# Shaping a minibinder against a Rhodobacterales helix-turn-helix protein

The target is an HTH cro/C1-type domain-containing protein from Rhodobacterales, a member of a family known for binding DNA. The sequence used here may be just one domain of it.

Target sequence: MKNAETSTNDKYPYAEIGRRLRVLRETTGMNKADYAAICGYNYTRYINWESGHRRMMPDDAIILCEKFGVTLDFIYRGIEAQLPHSLLIAMSSKPRDKATKMSNETPE

The site brings together the target's helices and loops from Glu26 to Gly40, its helical residues Lys67 and Phe68, and a stretch running from Ser86 into a loop. The binder is a 78-residue helical protein that meets this surface with its first two helices.

Starting design: SDEERAVRKTRARAKRIIRNRKRHLRELRRRSPEAYRAHKAITTRFMRESLGAWVRRQLRGRAAEAVVAELNAEIAAD

This is the structural model for those sequences.
Amino acid sequence: MKNAETSTNDKYPYAEIGRRLRVLRETTGMNKADYAAICGYNYTRYINWESGHRRMMPDDAIILCEKFGVTLDFIYRGIEAQLPHSLLIAMSSKPRDKATKMSNETPE
Amino acid sequence: SDEERAVRKTRARAKRIIRNRKRHLRELRRRSPEAYRAHKAITTRFMRESLGAWVRRQLRGRAAEAVVAELNAEIAAD
């Protein structure tokens, strides 16, 4: 009767989607600005998707499916069963960029 | 010229992205050779296709193709 979906954070209702987007981006070693630029995304829209403030639209999510071999089920529902094994390893073994201490942020 | 400036700017950003990837992969190799191989495989395709497309959106004609060829050679050397 009570629906588990009501446990979603109202300020960031798409936080789980955003977290998976962040994990995927981090496999590339790119900051948000460069990643959005080379994916062809508007930067402000991308950061709102990654934070979970707004939900990435299917047309934009399909771009990532084409680039990485992820699925819409992964992006929206967190289903990993059909992902390539190499991608699963990459997403679970994130590097620790903080250890290098440098931030080579390239605004814009 | 404006065209030459645009080429230098686009190339510089693309090379910074490649350099950051190289650092990223080196750190992973130290921690996990399996993760290194996985990230390298995934990011090589992504870089070749998406970075090239981005360069072609920034530059025109032969200038774009020259930069793309240079970047692909650098990605392959990783």
């Amino acid at each position: 009767m009570k629906n588990a979906e009501t446990s979603t954070n109202d300020k960031y209702p798409y936080a789980e989607i955003g977290r998976r987007l962040r994990v995927l981006r981090e496999t590339t070693g790119m900051n948000k600005a460069d990643y959005a630029a080379i994916c062809g995304y508007n930067y402000t829209r991308y950061i709102n998707w990654e934070s979970g403030h707004r939900r990435m639209m299917p047309d934009d999510a399909i771009i990532l499916c084409e680039k990485f071999g992820v699925t819409l089920d992964f992006i929206y529902r967190g289903i990993e069963a059909q992902l390539p094994h190499s991608l699963l390893i990459a997403m679970s073994s994130k590097p620790r960029d903080k250890a290098t201490k440098m931030s080579n942020e390239t605004p814009e | 010229s404006d065209e030459e400036r645009a080429v230098r700017k686009t190339r510089a950003r693309a090379k910074r992205i490649i350099r950051n990837r190289k650092r990223h992969l080196r750190e992973l190799r130290r921690r996990s050779p399996e993760a290194y191989r996985a990230h390298k495989a995934i990011t090589t395709r992504f870089m070749r296709e998406s970075l090239g497309a981005w360069v072609r959106r920034q530059l025109r004609g032969r200038a774009a193709e020259a930069v793309v060829a240079e970047l692909n050679a650098e990605i392959a050397a990783d």

Every structure and binding outcome here is computed, and none is measured. Each mutant is built on the best design so far and compared with it, and all changes are in the binder.

## Ala35Gly, Ile42Met and Ser50Glu

These changes all fall in helix 2. Ala35 grazes the target's Ile89 and Ser93, Ile42 rests on its Phe68 and Leu87, and Ser50 lies against its Ile38 while hydrogen bonding to its Lys67.

Predicted affinity is lower, so the starting design stays. Glu50 forms a salt bridge with the target's Lys67, but Met42 loses Phe68 and Gly35 only brushes Ile89. Poorer packing, or glycine loosening the helix, may outweigh the new charge pair.

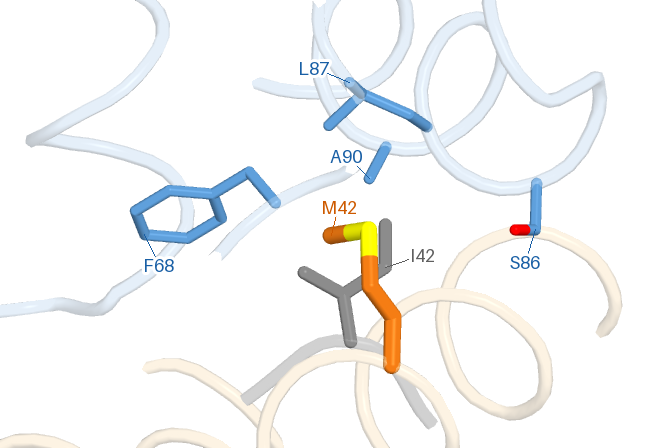
Ile42Met near the target's Phe68, Ser86, Leu87 and Ala90, with the old side chain gray, the new one orange and target residues blue. Only one of the repeated predictions is pictured each time, with dashes for its possible hydrogen bonds; only those that persist from model to model count as bonds in the text.

## Gly52Pro

Gly52, in helix 2, makes no lasting contact with the target.

Predicted binding is essentially unchanged, and the change is not kept. Pro52 makes no contact either. Proline often kinks a helix, but any distortion here seems to matter little to the interface.

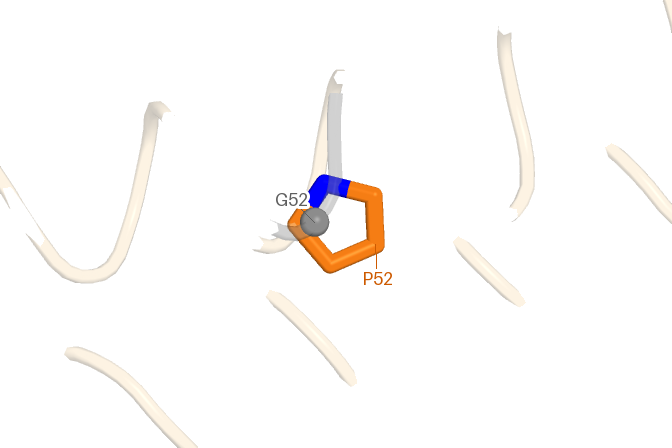
Gly52Pro, with no target residue close enough to draw.

## Arg57Glu

Farther along helix 2, Arg57 hydrogen bonds to the backbone of the target's Ala37.

The charge reversal is computed to be about neutral and is set aside. Glu57 no longer holds on to the target, which suggests that this outlying hydrogen bond is worth little.

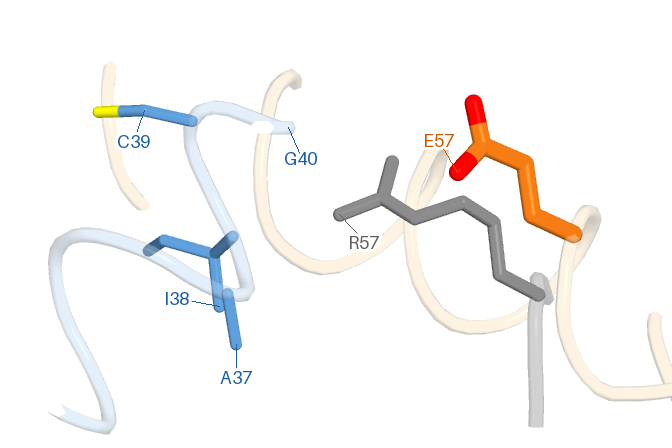
Arg57Glu beside the target's Ala37, Ile38, Cys39 and Gly40.

## Ser50Ile

This mutant changes only Ser50, which touches the target's Ile38 and hydrogen bonds to its Lys67.

Predicted binding is reduced, and the serine stays. Ile50 packs against the target's Ile38, Lys67 and Phe68 but cannot hydrogen bond. A small polar side chain probably suits the spot beside the lysine better than added hydrophobic bulk.

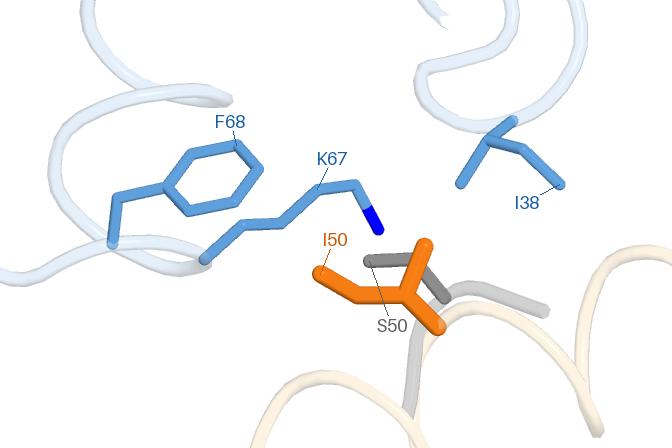
Ser50Ile among the target's Ile38, Lys67 and Phe68.

## Glu27Leu, Ser50Ala and Arg57Lys

Glu27, in helix 1, sits near a like charge, the target's Asp97. Ser50 bonds to the target's Lys67 and Arg57 to its Ala37 backbone.

Predicted affinity is much lower, and the mutant is dropped. Leu27 and Lys57 make no stable contact, and Ala50 keeps only the target's Ile38. The binder's Phe46 also loses the target's Thr28 and Tyr35. The missing serine hydroxyl is a reasonable suspect, though this mutant cannot isolate it.

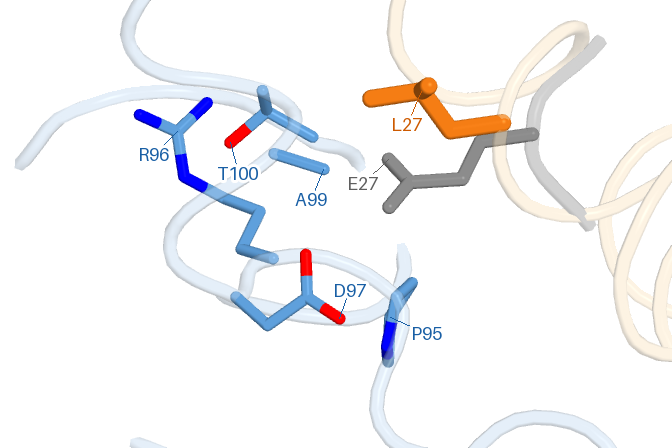
Glu27Leu near the target's Pro95, Arg96 and Asp97.

## Arg21Trp

Arg21, in helix 1, has no consistent partner on the target.

The change is computed to be favorable, and this becomes the best design so far. Trp21 itself only grazes the target's Thr28, but the binder's His24 now packs against Thr27 and Thr28 and bonds to the Glu26 backbone. Although the binder's Ile42 loses the target's Leu87, the large ring may help indirectly by settling helix 1 against the site.

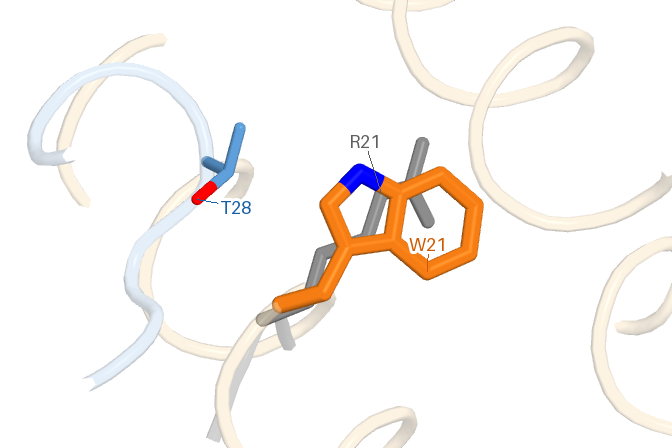
Arg21Trp next to the target's Thr28.

## Arg13Ile, Trp21Leu and His24Asp

In helix 1, Arg13 forms a salt bridge with the target's Asp34, Trp21 brushes its Thr28, and His24 bonds and packs along its Glu26 to Gly29.

Together these changes reduce predicted binding, so they are discarded. Ile13 has no charge to offer, Leu21 still just brushes the target's Thr28, and Asp24 scarcely reaches its Gly29. Helix 1 probably gives up too much at once.

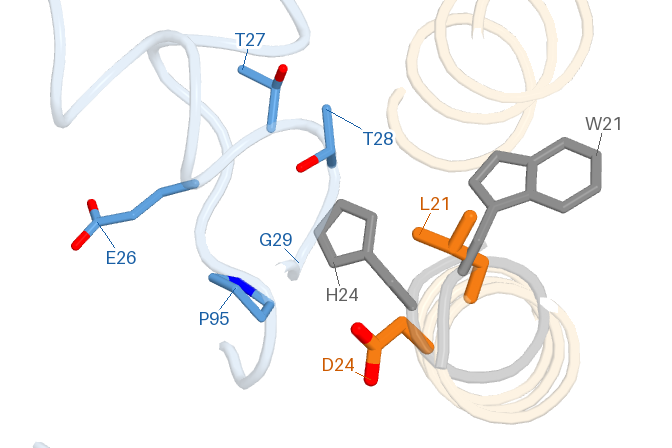
His24Asp and Trp21Leu near the target's Glu26, Thr27, Thr28 and Gly29.

## His39Val

His39, in helix 2, hydrogen bonds to the backbone of the target's Thr27 and leans on its Ala90.

Predicted affinity is higher, and Val39 is carried forward with Trp21. Valine gives up the hydrogen bond but keeps the target's Ala90. The binder's Thr43 gains the target's Thr28, while Ile42 trades Phe68 for Leu87. A compact nonpolar side chain may let the helix sit more comfortably here.

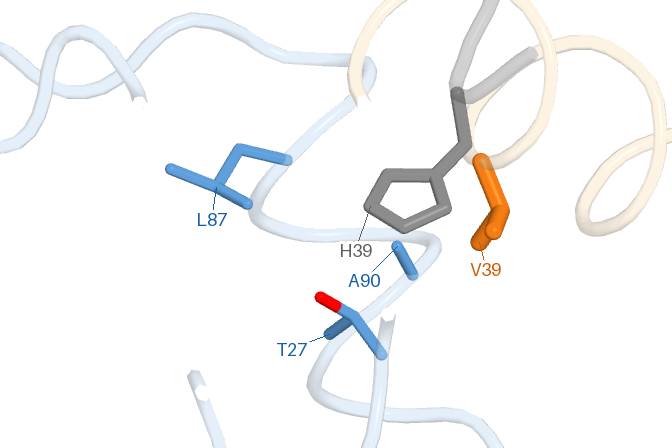
His39Val among the target's Thr27, Leu87 and Ala90.

## Ala73Arg

Ala73 is in helix 3, clear of the target.

Predicted binding hardly moves, and the alanine stays. Arg73 finds no partner, as one would expect away from the interface. The binder's Arg31 gains a bond to the target's Ser93 backbone, to no evident benefit.

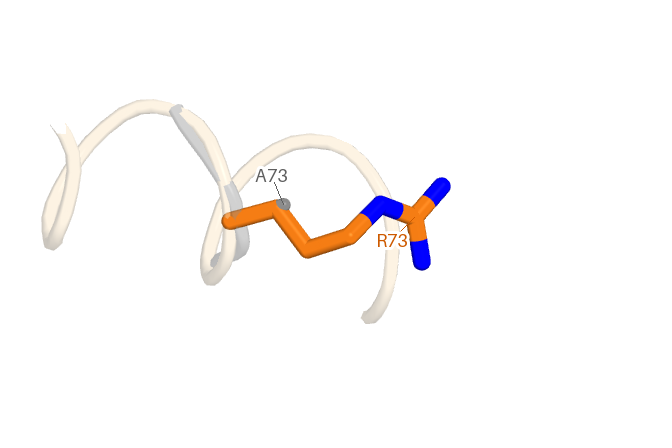
Ala73Arg, with no target residue within drawing range.

## His24Lys, Arg31Glu and Arg57Gln

His24 lies along the target's Glu26 to Gly29, Arg31 rests against its Arg96, and Arg57 bonds to its Ala37 backbone.

Predicted affinity is about the same, and none of these changes is kept. Lys24 retains only the target's Gly29, while Glu31 and Gln57 lose contact. The binder's Trp21 now packs properly on the target's Thr28, which may compensate, or the lost contacts may simply be dispensable.

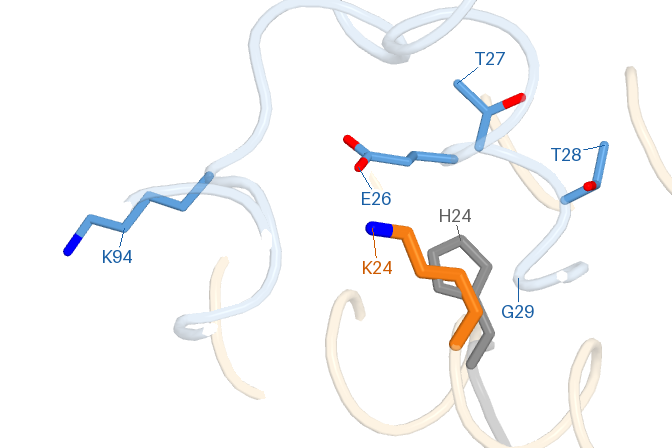
His24Lys beside the target's Glu26, Thr27, Thr28 and Gly29.

## Arg13Asn, Arg16Lys and Ile42Lys

Arg13 and Arg16, a turn apart in helix 1, both form salt bridges with the target's Asp34. Ile42 packs against its Ser86 and Leu87.

The combination is computed to be unfavorable and is left behind. Neither Asn13 nor Lys16 pairs with the target's Asp34, and Lys42 keeps only its Leu87. The cost could come from losing the salt bridges, from putting a charge against a hydrophobic patch, or from both.

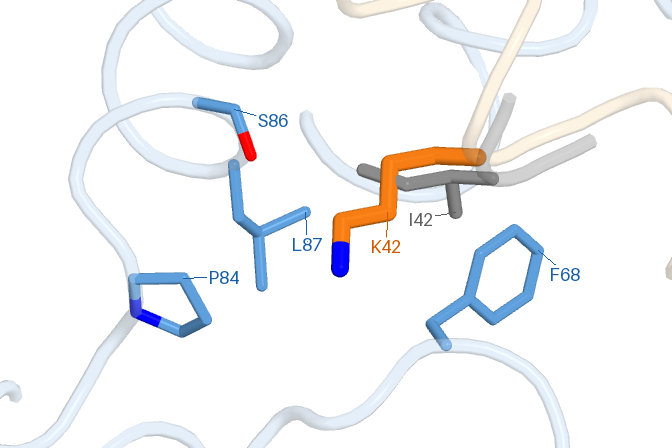
Ile42Lys near the target's Phe68, Pro84, Ser86 and Leu87.

## Ile17Phe

Ile17, in helix 1, packs against the target's Met30 and Asp34.

With this change predicted affinity is lower, so the isoleucine remains. Phe17 keeps the target's Asp34 but exchanges Met30 for Ile38. Both side chains are hydrophobic, so the likely issue is shape, with isoleucine fitting against the methionine better than a flat ring does.

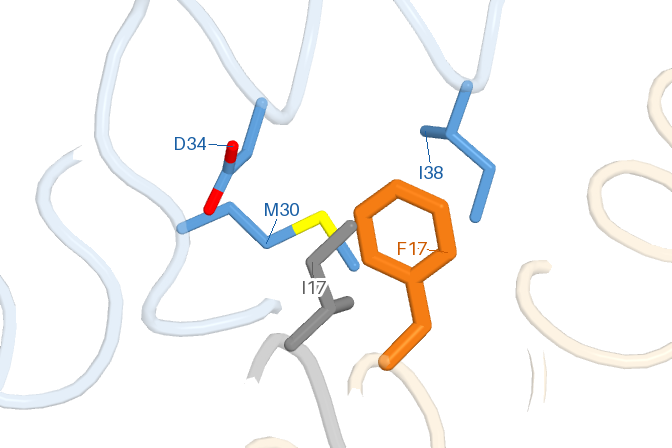
Ile17Phe among the target's Met30, Asp34 and Ile38.

## Ile17Arg, Ser50Gln and Leu51Phe

Ile17 rests on the target's Met30 and Asp34. In helix 2, Ser50 touches its Ile38 and bonds to its Lys67, while Leu51 only skims Ile38.

Predicted binding is greatly reduced, and the mutant is discarded. Arg17 forms a salt bridge with the target's Asp34, but the binder's Arg13 loses its own. All the new side chains press on the target's Ile38, and both the Met30 packing and the Lys67 hydrogen bond go. Each of those losses echoes an earlier single change that lowered predicted affinity, so they may add up.

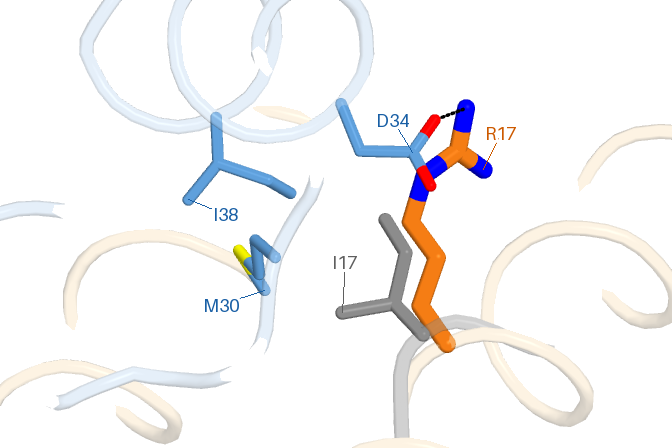
Ile17Arg near the target's Met30, Asp34 and Ile38.

## Ser32Asp, Ala41Glu and Arg45Pro

Ser32, in the loop after helix 1, and Ala41, in helix 2, have no settled contacts. Arg45 lightly touches the target's Lys67 and Phe68.

Predicted binding is improved, and all three changes join the best design so far. Asp32 packs against the target's Lys94 and bonds to its backbone, Glu41 brushes its Ser86, and Pro45 makes no contact. The binder's Glu49 also gains a salt bridge with the target's Lys67. A shift toward negative charge plausibly suits these lysines, although no one change can take the credit.

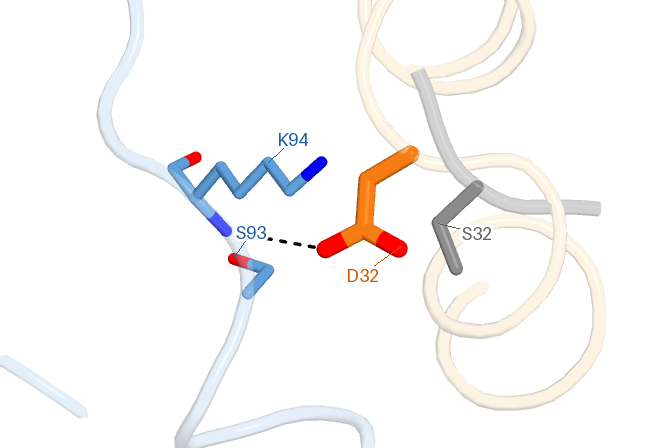
Ser32Asp beside the target's Ser93 and Lys94.

## His24Tyr, Glu41Gln and Trp54Ile

His24 packs along the target's Thr27 to Gly29 and bonds to the Thr27 backbone. Glu41 brushes the target's Ser86, and Trp54, in helix 2, covers its Ala37 and Ile38.

This mutant is computed to be strongly unfavorable and goes no further. Tyr24 adds contacts with the target's Glu26 and Arg96, and Gln41 still brushes Ser86, but Ile54 loses Ala37. The binder's Ile17, Thr43 and Glu49 also lose the target's Met30, Thr27 and Lys67, respectively. A bigger ring at one end and a smaller side chain at the other may unseat the binder.

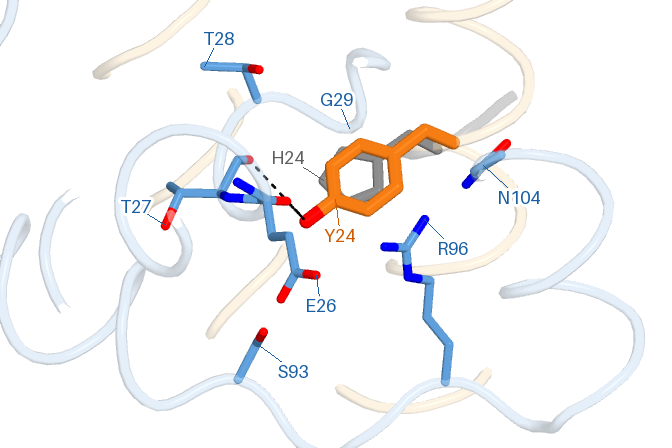
His24Tyr near the target's Glu26, Thr27, Thr28, Gly29 and Arg96.

## Arg13Ile

Here Arg13, which pairs with the target's Asp34, is changed on its own.

Predicted affinity is roughly level, and the change is not adopted. Ile13 makes no lasting contact, but the binder's Arg16 is still there to serve the aspartate, which probably explains the tolerance.

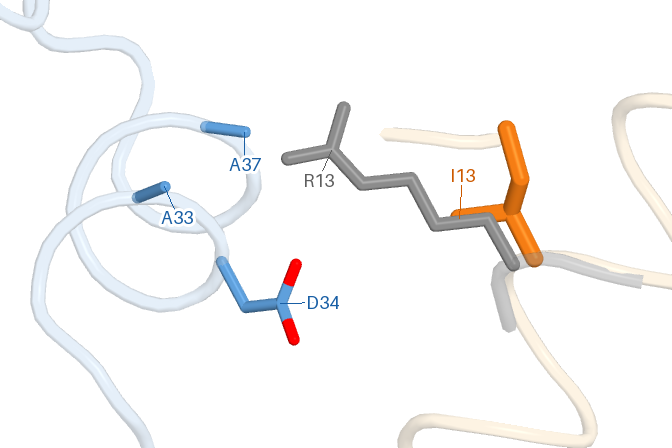
Arg13Ile near the target's Ala33, Asp34 and Ala37.

## Arg16His

Arg16 makes the other salt bridge to the target's Asp34.

Again predicted binding is about unchanged, and the arginine stays. His16 only grazes the target's Asp34. Either binder arginine appears able to cover for the other.

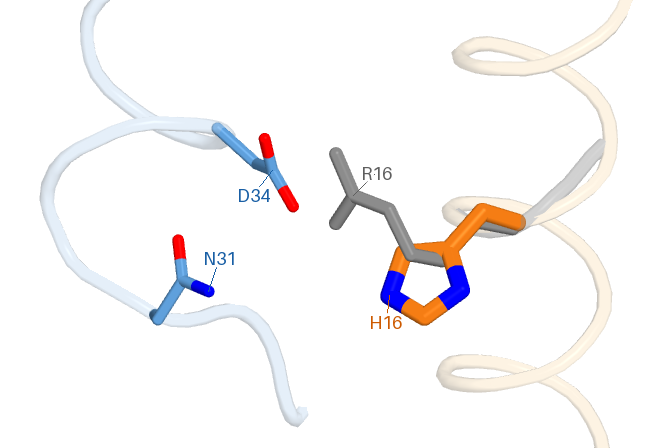
Arg16His beside the target's Asn31 and Asp34.

## Arg16His, Val39Leu and Ile42Gln

Arg16 pairs with the target's Asp34, Val39 sits on its Ala90, and Ile42 packs against its Phe68, Ser86 and Leu87.

Predicted affinity is lower, so these changes are dropped. Leu39 additionally reaches the target's Thr27, and Gln42 keeps Leu87 while hydrogen bonding to Ser86 and the Phe68 backbone. The binder's Ala38 loses the target's Ala90. Since Arg16His alone is tolerated, extra bulk at 39 or polarity at 42 is the likelier cause.

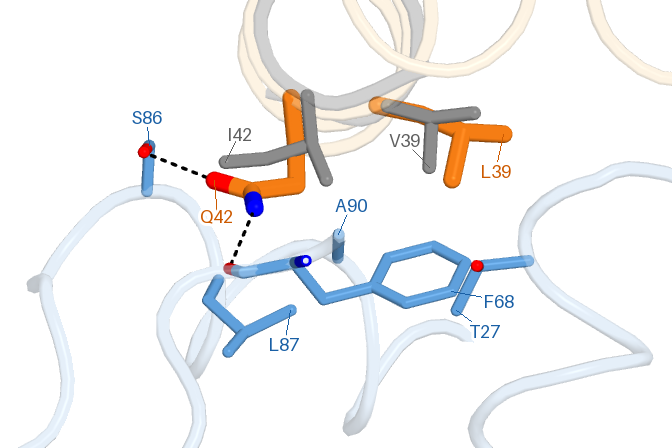
Ile42Gln and Val39Leu among the target's Thr27, Phe68, Ser86, Leu87 and Ala90.

## The final design

The best design overall carries Arg21Trp, Ser32Asp, His39Val, Ala41Glu and Arg45Pro. Its predicted affinity is much higher than that of the starting design, and its interface is modelled with confidence.

Final sequence: SDEERAVRKTRARAKRIIRNWKRHLRELRRRDPEAYRAVKEITTPFMRESLGAWVRRQLRGRAAEAVVAELNAEIAAD

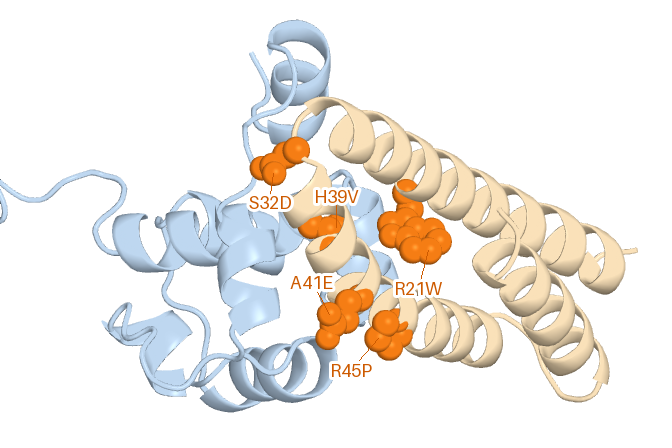
The final complex, with the target pale blue, the binder pale orange and the side chains that differ from the start as orange spheres.

## What this target wants from a binder

The predictions favor a largely nonpolar face on helix 2. The binder's Phe46, never itself changed, sits at its center against the target's Thr28, Tyr35, Ile38, Cys39, Lys67 and Phe68. Around it they favor a compact valine at 39 on the target's Ala90 and a small hydroxyl at 50 for its Lys67. Isoleucine at 42 and tryptophan at 54 also look worth keeping, though both are replaced only alongside other changes.

On helix 1, the predictions favor isoleucine at 17 against the target's Met30, tryptophan at 21 near its Thr28, and probably at least one arginine at 13 or 16 for its Asp34. Acidic residues near the target's Lys94 and Lys67 appear helpful, while binder positions 52, 57 and 73 tolerate the single changes tried.

The things to avoid are extra bulk at binder positions 17 and 50 and, less certainly, polar or charged side chains at 42. A new salt bridge or hydrogen bond does not guarantee higher predicted affinity, especially when close packing is lost with it.